Target, dynein light chain from Hexamitinae: MLKDMMTITQSDFPDDSKKIIQQIVAQAIFKNNTEKEISYSIKKQMDQQFQDHFNVVVGRHFGANLTATVERFVFAQVGTLQVLIFKSQC
Starting nanobody, numbered sequentially from its first residue: QVQLQESGGGLVQAGGSLRLSCAASGNIPSIDIMGWYRQAPGKEREFVAGILSGITKYADSVKGRFTISRDNAKNTVYLQMNSLKPEDTAVYYCAALILETEEDYWGQGTQVTVSS

The two are predicted to dock like this:
């Protein structure tokens, strides 16, 4: 059911990590009211889960082009909501 | 335990409409996602529509014709099916997901038959 509701449209994360990321995103959407609150919740959980520092963008209509650290990029869609999670290169 | 009960299925002529309902009962903490799946004879069960906190998603085959909605106070999800086609003939299953436990719950299904 979760995979049908949420599509990972682009990612270089390992497949095992993709399932965990989908749960993090879905919980953040369920428990929060605004795109800013959702992005904050995703960032906190991602940083803890992977012991890293992520950037998160949540919105309905945006384009993005970026360079991310290897195995630290995911772009997902839940209905019309787009979720971009990445670690910057540097 | 969560129990799901579908209603509103039946026989309808092509171009017609039906409204399905699914009520959740039992000791329900919080159902995060509710949705509808369908299974035609000889086919695998397929996703039809889902709703998460007001965000909706539809299969391409039903987009623009079907509308999902949810009454959180009643733990009830609805599927408004318009412009029905014979290809929509299937058993329709209500589904619910509790993210905290990763448990999927399924109803027993309701038959929808669309005649030409």

The structures and the outcomes described here are all a prediction model's view of the interface, not laboratory measurements.

The first mutant carried I33E, a replacement in CDR1, and it was predicted to bind more weakly than the starting design. Ile33 had rested against the target's Met1 and Met5, two greasy side chains. With Glu33 in its place, the model could not settle on a placement for the residue. A likely reason is that a negatively charged side chain gains little from methionine neighbors. The starting design remained the running best.

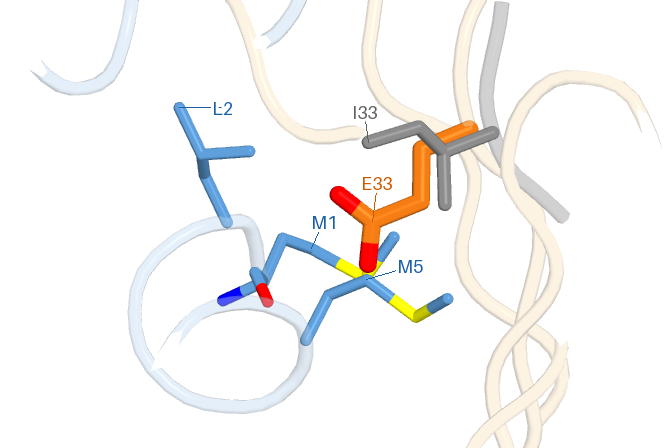
Close-up of I33E, with the old side chain in gray, the new one in orange and the target's Met1, Leu2 and Met5 in blue. Each close-up shows one of several predicted models, with close polar atoms joined by dashes; the discussion ignores those that don't recur across predictions.

The second mutant combined G50L, I51V and I55T, all in CDR2, and its predicted binding was weaker. In the running best, Ile55 sat against the target's Val78 and Leu81, while Gly50 and Ile51 made only slight contact with Met5. None of the new side chains was placed with confidence. Thr55 is smaller and more polar than isoleucine, which may have suited the Val78 and Leu81 patch poorly, but the three replacements were never separated. The running best did not change.

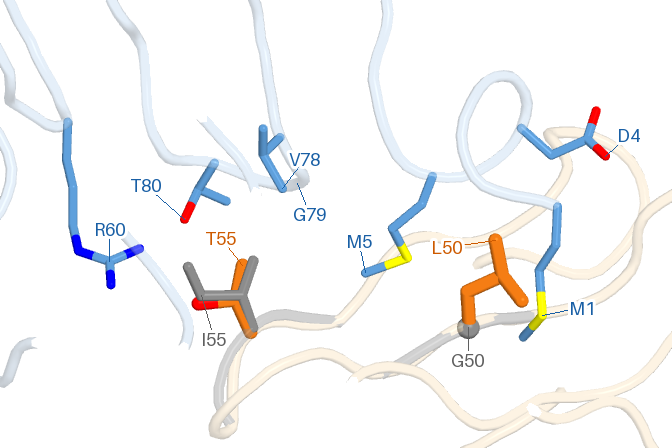
Close-up of I55T and G50L, laid onto the earlier design's pose, near the target's Met5, Val78 and Gly79.

Next came L52I and S53A in CDR2 together with D104E in CDR3. Predicted affinity fell, and the running best stayed in place. Leu52 had filled a greasy patch made by the target's Ala26, Ile29 and Phe30. Ser53 lay at the edge of Ile29 and Phe30, and Asp104 was lightly in touch with Met1. The model gave no reliable position for any of the new residues. Isoleucine is as greasy as leucine, and glutamate keeps aspartate's charge, so the contacts do not explain the loss.

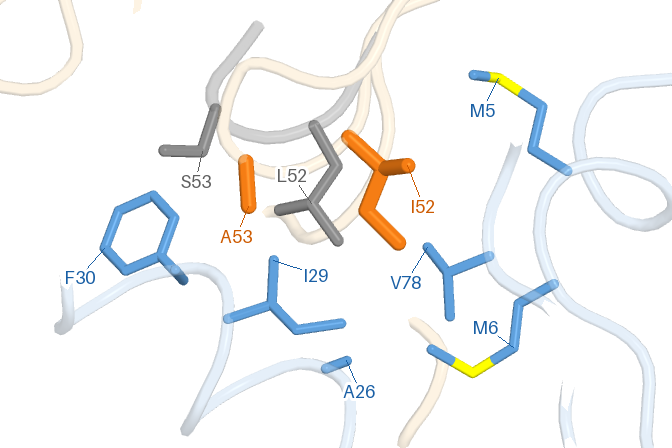
Close-up of L52I and S53A, with the target's Ala26, Ile29 and Phe30 among the residues drawn.

The fourth mutant joined D32E and M34V in CDR1 to L99T in CDR3. It was predicted to improve binding, and all three replacements were carried forward into a new running best. Glu32 kept both the negative charge and the contact with the target's Phe30. Met34 had only grazed Met1, and Val34 had no steady contact at all. The clearest change was at position 99: Leu99 had touched Leu2, Ala26 and Gln27, whereas Thr99 lay against Gln23 and formed a hydrogen bond with Gln27. A small polar side chain plausibly suits those glutamines, though no single replacement can be given the credit.

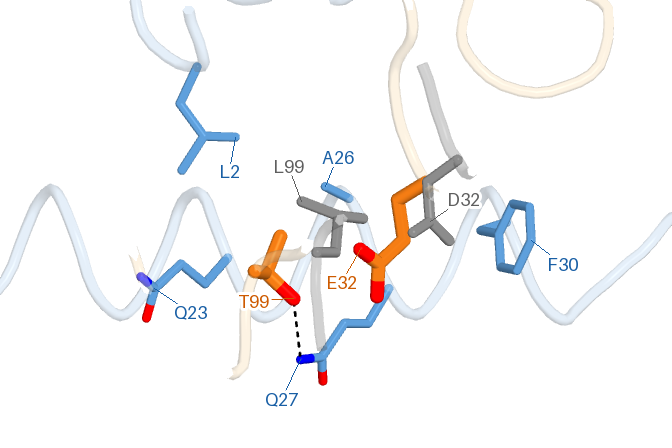
Close-up of L99T and D32E, with the target's Gln23, Gln27 and Phe30 among the residues drawn.

A single replacement in CDR3, A95V, followed. Predicted binding was about the same, so it was not adopted. Ala95 already sat against the target's Met1, and Val95 did likewise. Elsewhere, the side chain of Asp104 gained a hydrogen bond to the backbone of Met1. Valine adds only a little greasy bulk, which fits so small an effect.

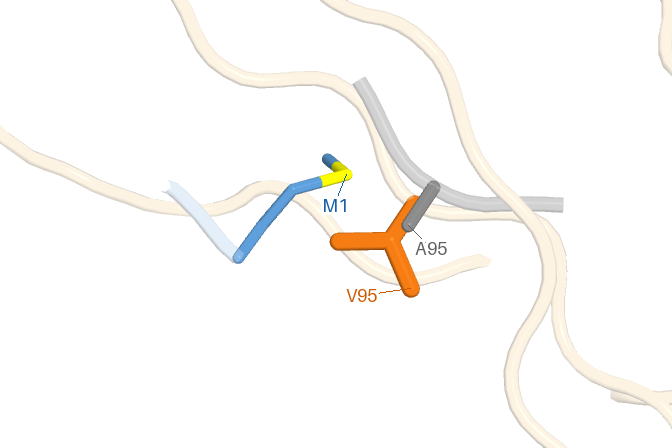
Close-up of A95V beside the target's Met1.

The next mutant brought together G35A in CDR1 with I51M and K57Q in CDR2. Predicted affinity was essentially unchanged, and the running best was kept. Ala35 rested more firmly on the target's Met1 than Gly35 had, while Met51, like Ile51, only skimmed Met5. Lys57 had reached the backbone of Asp4 with a hydrogen bond and had also lain against Asp4 and Met5; Gln57 kept only Met5. Glutamine lacks the positive charge that suits an aspartate, so gains at other positions, such as new contact between the binder's Phe47 and Met5, may have offset that loss.

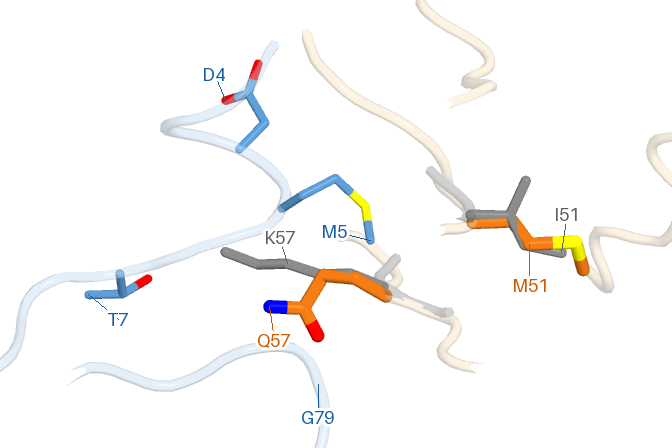
Close-up of K57Q and I51M, with the target's Asp4, Met5 and Thr7 among the residues drawn.

L52F and T56V in CDR2 were then paired with D104N in CDR3, and this mutant was predicted to bind more weakly. Phe52 touched the same target residues as Leu52 had: Ala26, Ile29 and Phe30. Val56 lost its predecessor's light contact with Met5, and Asn104 stayed at the edge of Met1. The visible cost lay elsewhere, where Thr99 gave up its contact with Gln23 and its hydrogen bond with Gln27. Perhaps the larger aromatic ring disturbed its surroundings, but the combination leaves that open. The running best stood.

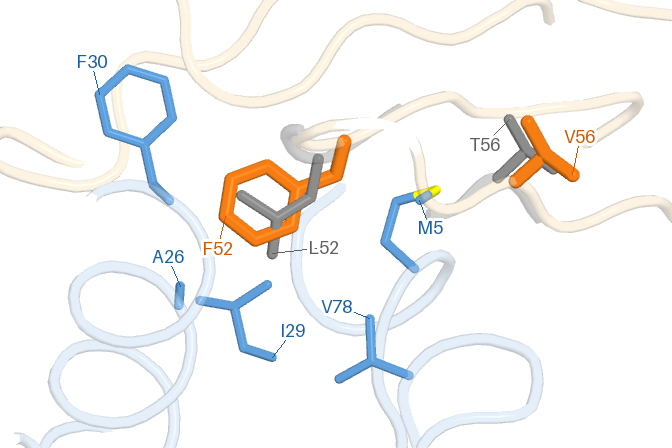
Close-up of L52F and T56V, with the target's Ala26, Ile29 and Phe30 among the residues drawn.

The following mutant held I31H in CDR1, G50S in CDR2 and L97I in CDR3. Predicted binding was far weaker, and nothing was carried forward. Ile31 had only brushed the target's Phe30, and Gly50 had only brushed Met5, while Leu97 lay squarely against Leu2. All three new side chains lacked a dependable placement. Leucine and isoleucine are equally greasy, so the contacts alone do not account for so large a drop.

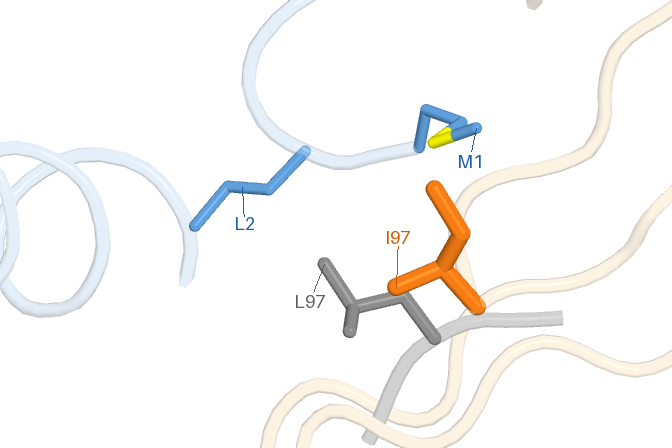
Close-up of L97I near the target's Met1 and Leu2.

Position 33 in CDR1 came up again, this time as I33Y alone. The mutant was predicted to impair binding, so Ile33 was retained. Tyr33 still touched the target's Met1 and Met5, but its neighbors rearranged: the binder's Tyr37 lost Met1, Leu52 exchanged Ile29 for Met5, and Ile55 lost Leu81. Tyrosine is bulkier than isoleucine, and the extra size may have pushed the surrounding contacts out of register.

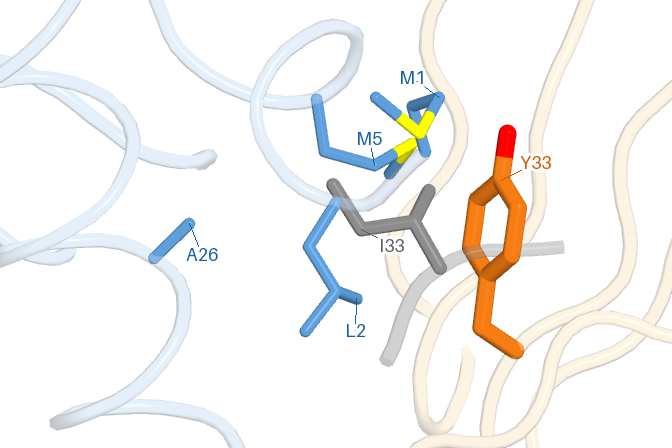
Close-up of I33Y, with the target's Met1, Met5 and Ala26 among the residues drawn.

I51L, L52I and S53I, three neighbors in CDR2, were replaced together in the next mutant. Predicted affinity fell a long way, and the running best was untouched. Ser53 had by now formed a side-chain hydrogen bond to the backbone of the target's Ile29, and Leu52 filled the patch of Ala26, Ile29 and Phe30. None of the new residues was confidently positioned. Isoleucine at 53 has no polar group with which to make that hydrogen bond, which may be part of the loss.

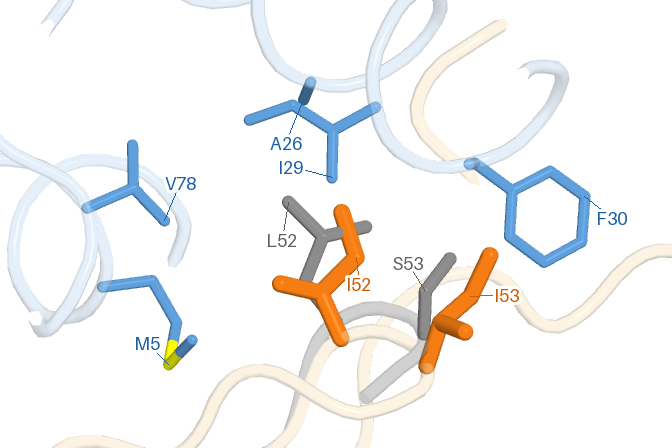
Close-up of L52I and S53I, with the target's Ala26, Ile29 and Phe30 among the residues drawn.

Another mutant combined P29I in CDR1 with L97F and E102R in CDR3. Predicted binding came out about level, and the running best was not replaced. Phe97 reached more of the target than Leu97, touching Met1 and Gln23 as well as Leu2. Against that, Glu102 had formed a salt bridge with Lys19, which Arg102, carrying the same positive charge as that lysine, could not make. Thr99 also lost its contacts with Gln23 and Gln27. Gains and losses may have cancelled out.

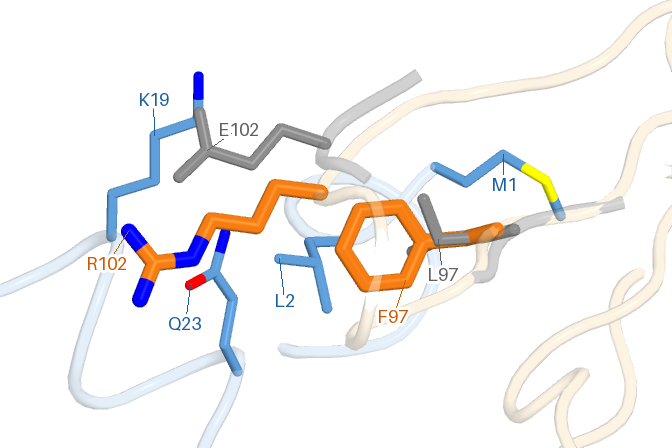
Close-up of L97F and E102R, with the target's Leu2, Lys19 and Gln23 among the residues drawn.

G35F, a single replacement in CDR1, came next. It was predicted to bind more tightly and became the running best. Gly35 had scarcely met the target's Met1, whereas Phe35 lay against both Met1 and Met5. The binder's Asp104 and Trp106 also gained contact with Met1, while Ile33, Tyr37 and Ala95 lost theirs. Because nothing else was altered, the improvement belongs to this replacement, probably because a large aromatic side chain offers the methionines more greasy surface.

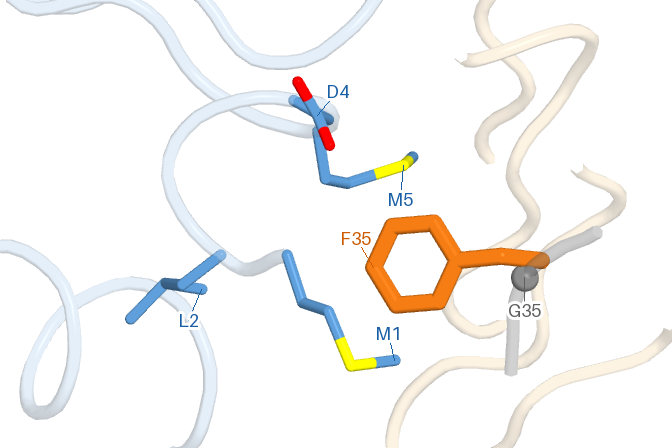
Close-up of G35F, with the target's Met1 and Met5 among the residues drawn.

S53K in CDR2 was then tried alone. Predicted affinity hardly moved, and the running best kept Ser53. The serine's hydrogen bond to the backbone of Ile29 disappeared, but the longer Lys53 formed hydrogen bonds to the backbone of Phe30 and Asn32 and another with Asn33, and it also lay against Phe30. One polar arrangement seems to have been traded for another of similar worth.

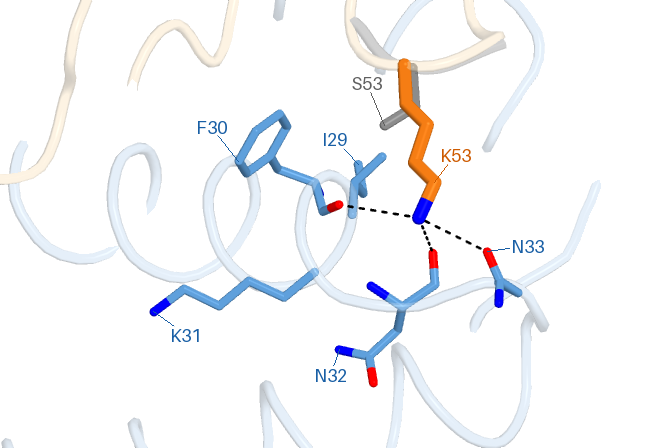
Close-up of S53K, with the target's Phe30, Asn32 and Asn33 among the residues drawn.

The next mutant carried E32Y in CDR1 and L52R and K57V in CDR2. It was predicted to bind far more weakly, and it was set aside. The whole binder shifted on the target. Tyr32 had no steady contact, where Glu32 had met Phe30. Arg52 formed hydrogen bonds to the backbone of Phe30 and with Asn33, but no longer covered Ala26 and Ile29. Val57 lost the hydrogen bonds that Lys57 had made to the backbone of Asp4 and with Thr7. Putting a charge where leucine had filled a greasy patch is a plausible part of the cause.

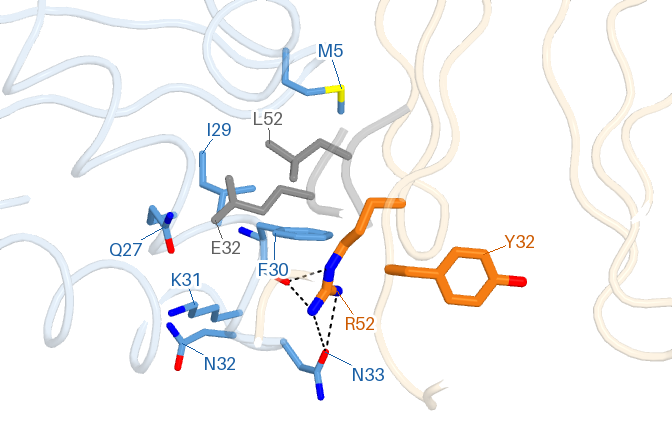
Close-up of L52R and E32Y, with the target's Ile29, Phe30 and Asn33 among the residues drawn.

S53K returned in CDR2, now accompanied by I55L in the same loop and I28T in CDR1. This mutant was predicted to improve binding, and all three replacements entered the running best. Lys53 made the same contacts with Phe30, Asn32 and Asn33 as it had alone. Leu55 kept Ile55's neighbors, Ile29, Val78 and Leu81, and position 28 had no steady contact before or after. Since S53K alone had changed little, the gain seems to depend on the added replacements, but the contacts do not show how.

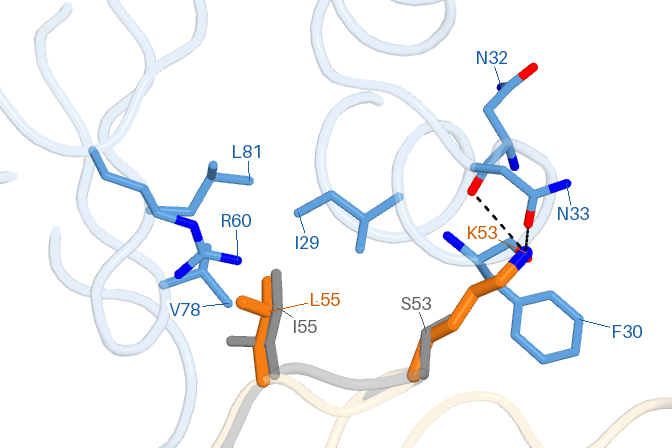
Close-up of I55L and S53K, with the target's Phe30, Asn33, Val78 and Leu81 among the residues drawn.

L52W, L55H and K57R were replaced together in CDR2. Predicted binding was far weaker, so the running best stayed as it was. Leu52 had covered the target's Met5, Ala26, Ile29 and Phe30, Leu55 had covered Ile29, Val78 and Leu81, and Lys57 had been bonded to the backbone of Asp4 and to Thr7. No new side chain found a trustworthy position. Arginine keeps lysine's charge, so the bulk of Trp52 or the polarity of His55 is the likelier problem, though the mutant cannot tell them apart.

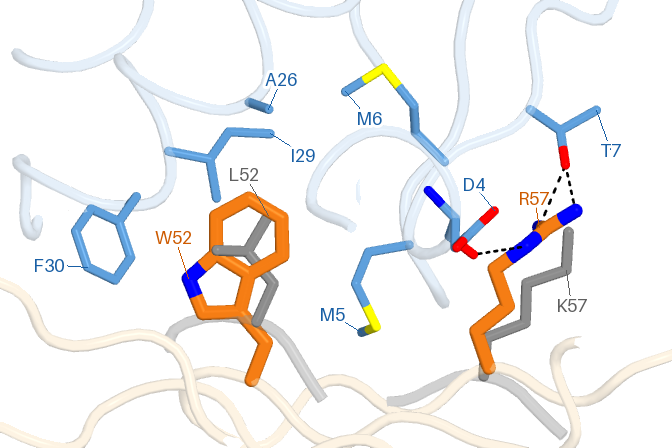
Close-up of K57R and L52W, with the target's Asp4, Met5, Ala26 and Ile29 among the residues drawn.

The overall best was therefore the I28T, S53K and I55L mutant, which also carried D32E, M34V, L99T and G35F. Its predicted binding was far stronger than the starting design's: QVQLQESGGGLVQAGGSLRLSCAASGNTPSIEIVFWYRQAPGKEREFVAGILKGLTKYADSVKGRFTISRDNAKNTVYLQMNSLKPEDTAVYYCAALITETEEDYWGQGTQVTVSS

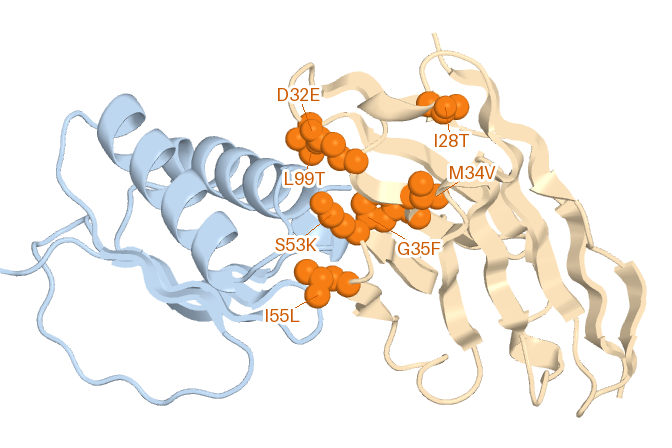
The whole final complex, with the target in pale blue, the binder in pale orange and the side chains that differ from the start as orange spheres.

What the predictions favor is a greasy center with polar contacts around it. For the target's Met1 and Met5, they favored Phe35 and an unchanged Ile33; glutamate and tyrosine at 33 each did worse alone. For the patch of Ala26, Ile29 and Phe30, they favored Leu52. Isoleucine, phenylalanine, arginine and tryptophan there all appeared in weaker mutants, though always with other replacements. Position 55, facing Val78 and Leu81, seemed to want a greasy side chain of leucine's size, since threonine and histidine featured only in losing combinations.

Around that center, Lys57 suited Asp4 and Thr7. Glutamine was tolerated in one combination, while valine and arginine came with large losses. At 53, serine and lysine served about equally when compared directly. Glu102 could pair with Lys19, and Thr99 belonged to a favorable combination near Gln23 and Gln27. Leu97 is a sensible default against Leu2, although phenylalanine was tolerated in company. The predictions advise against charge at 33 or 52, added bulk at 52, and polar side chains at 55.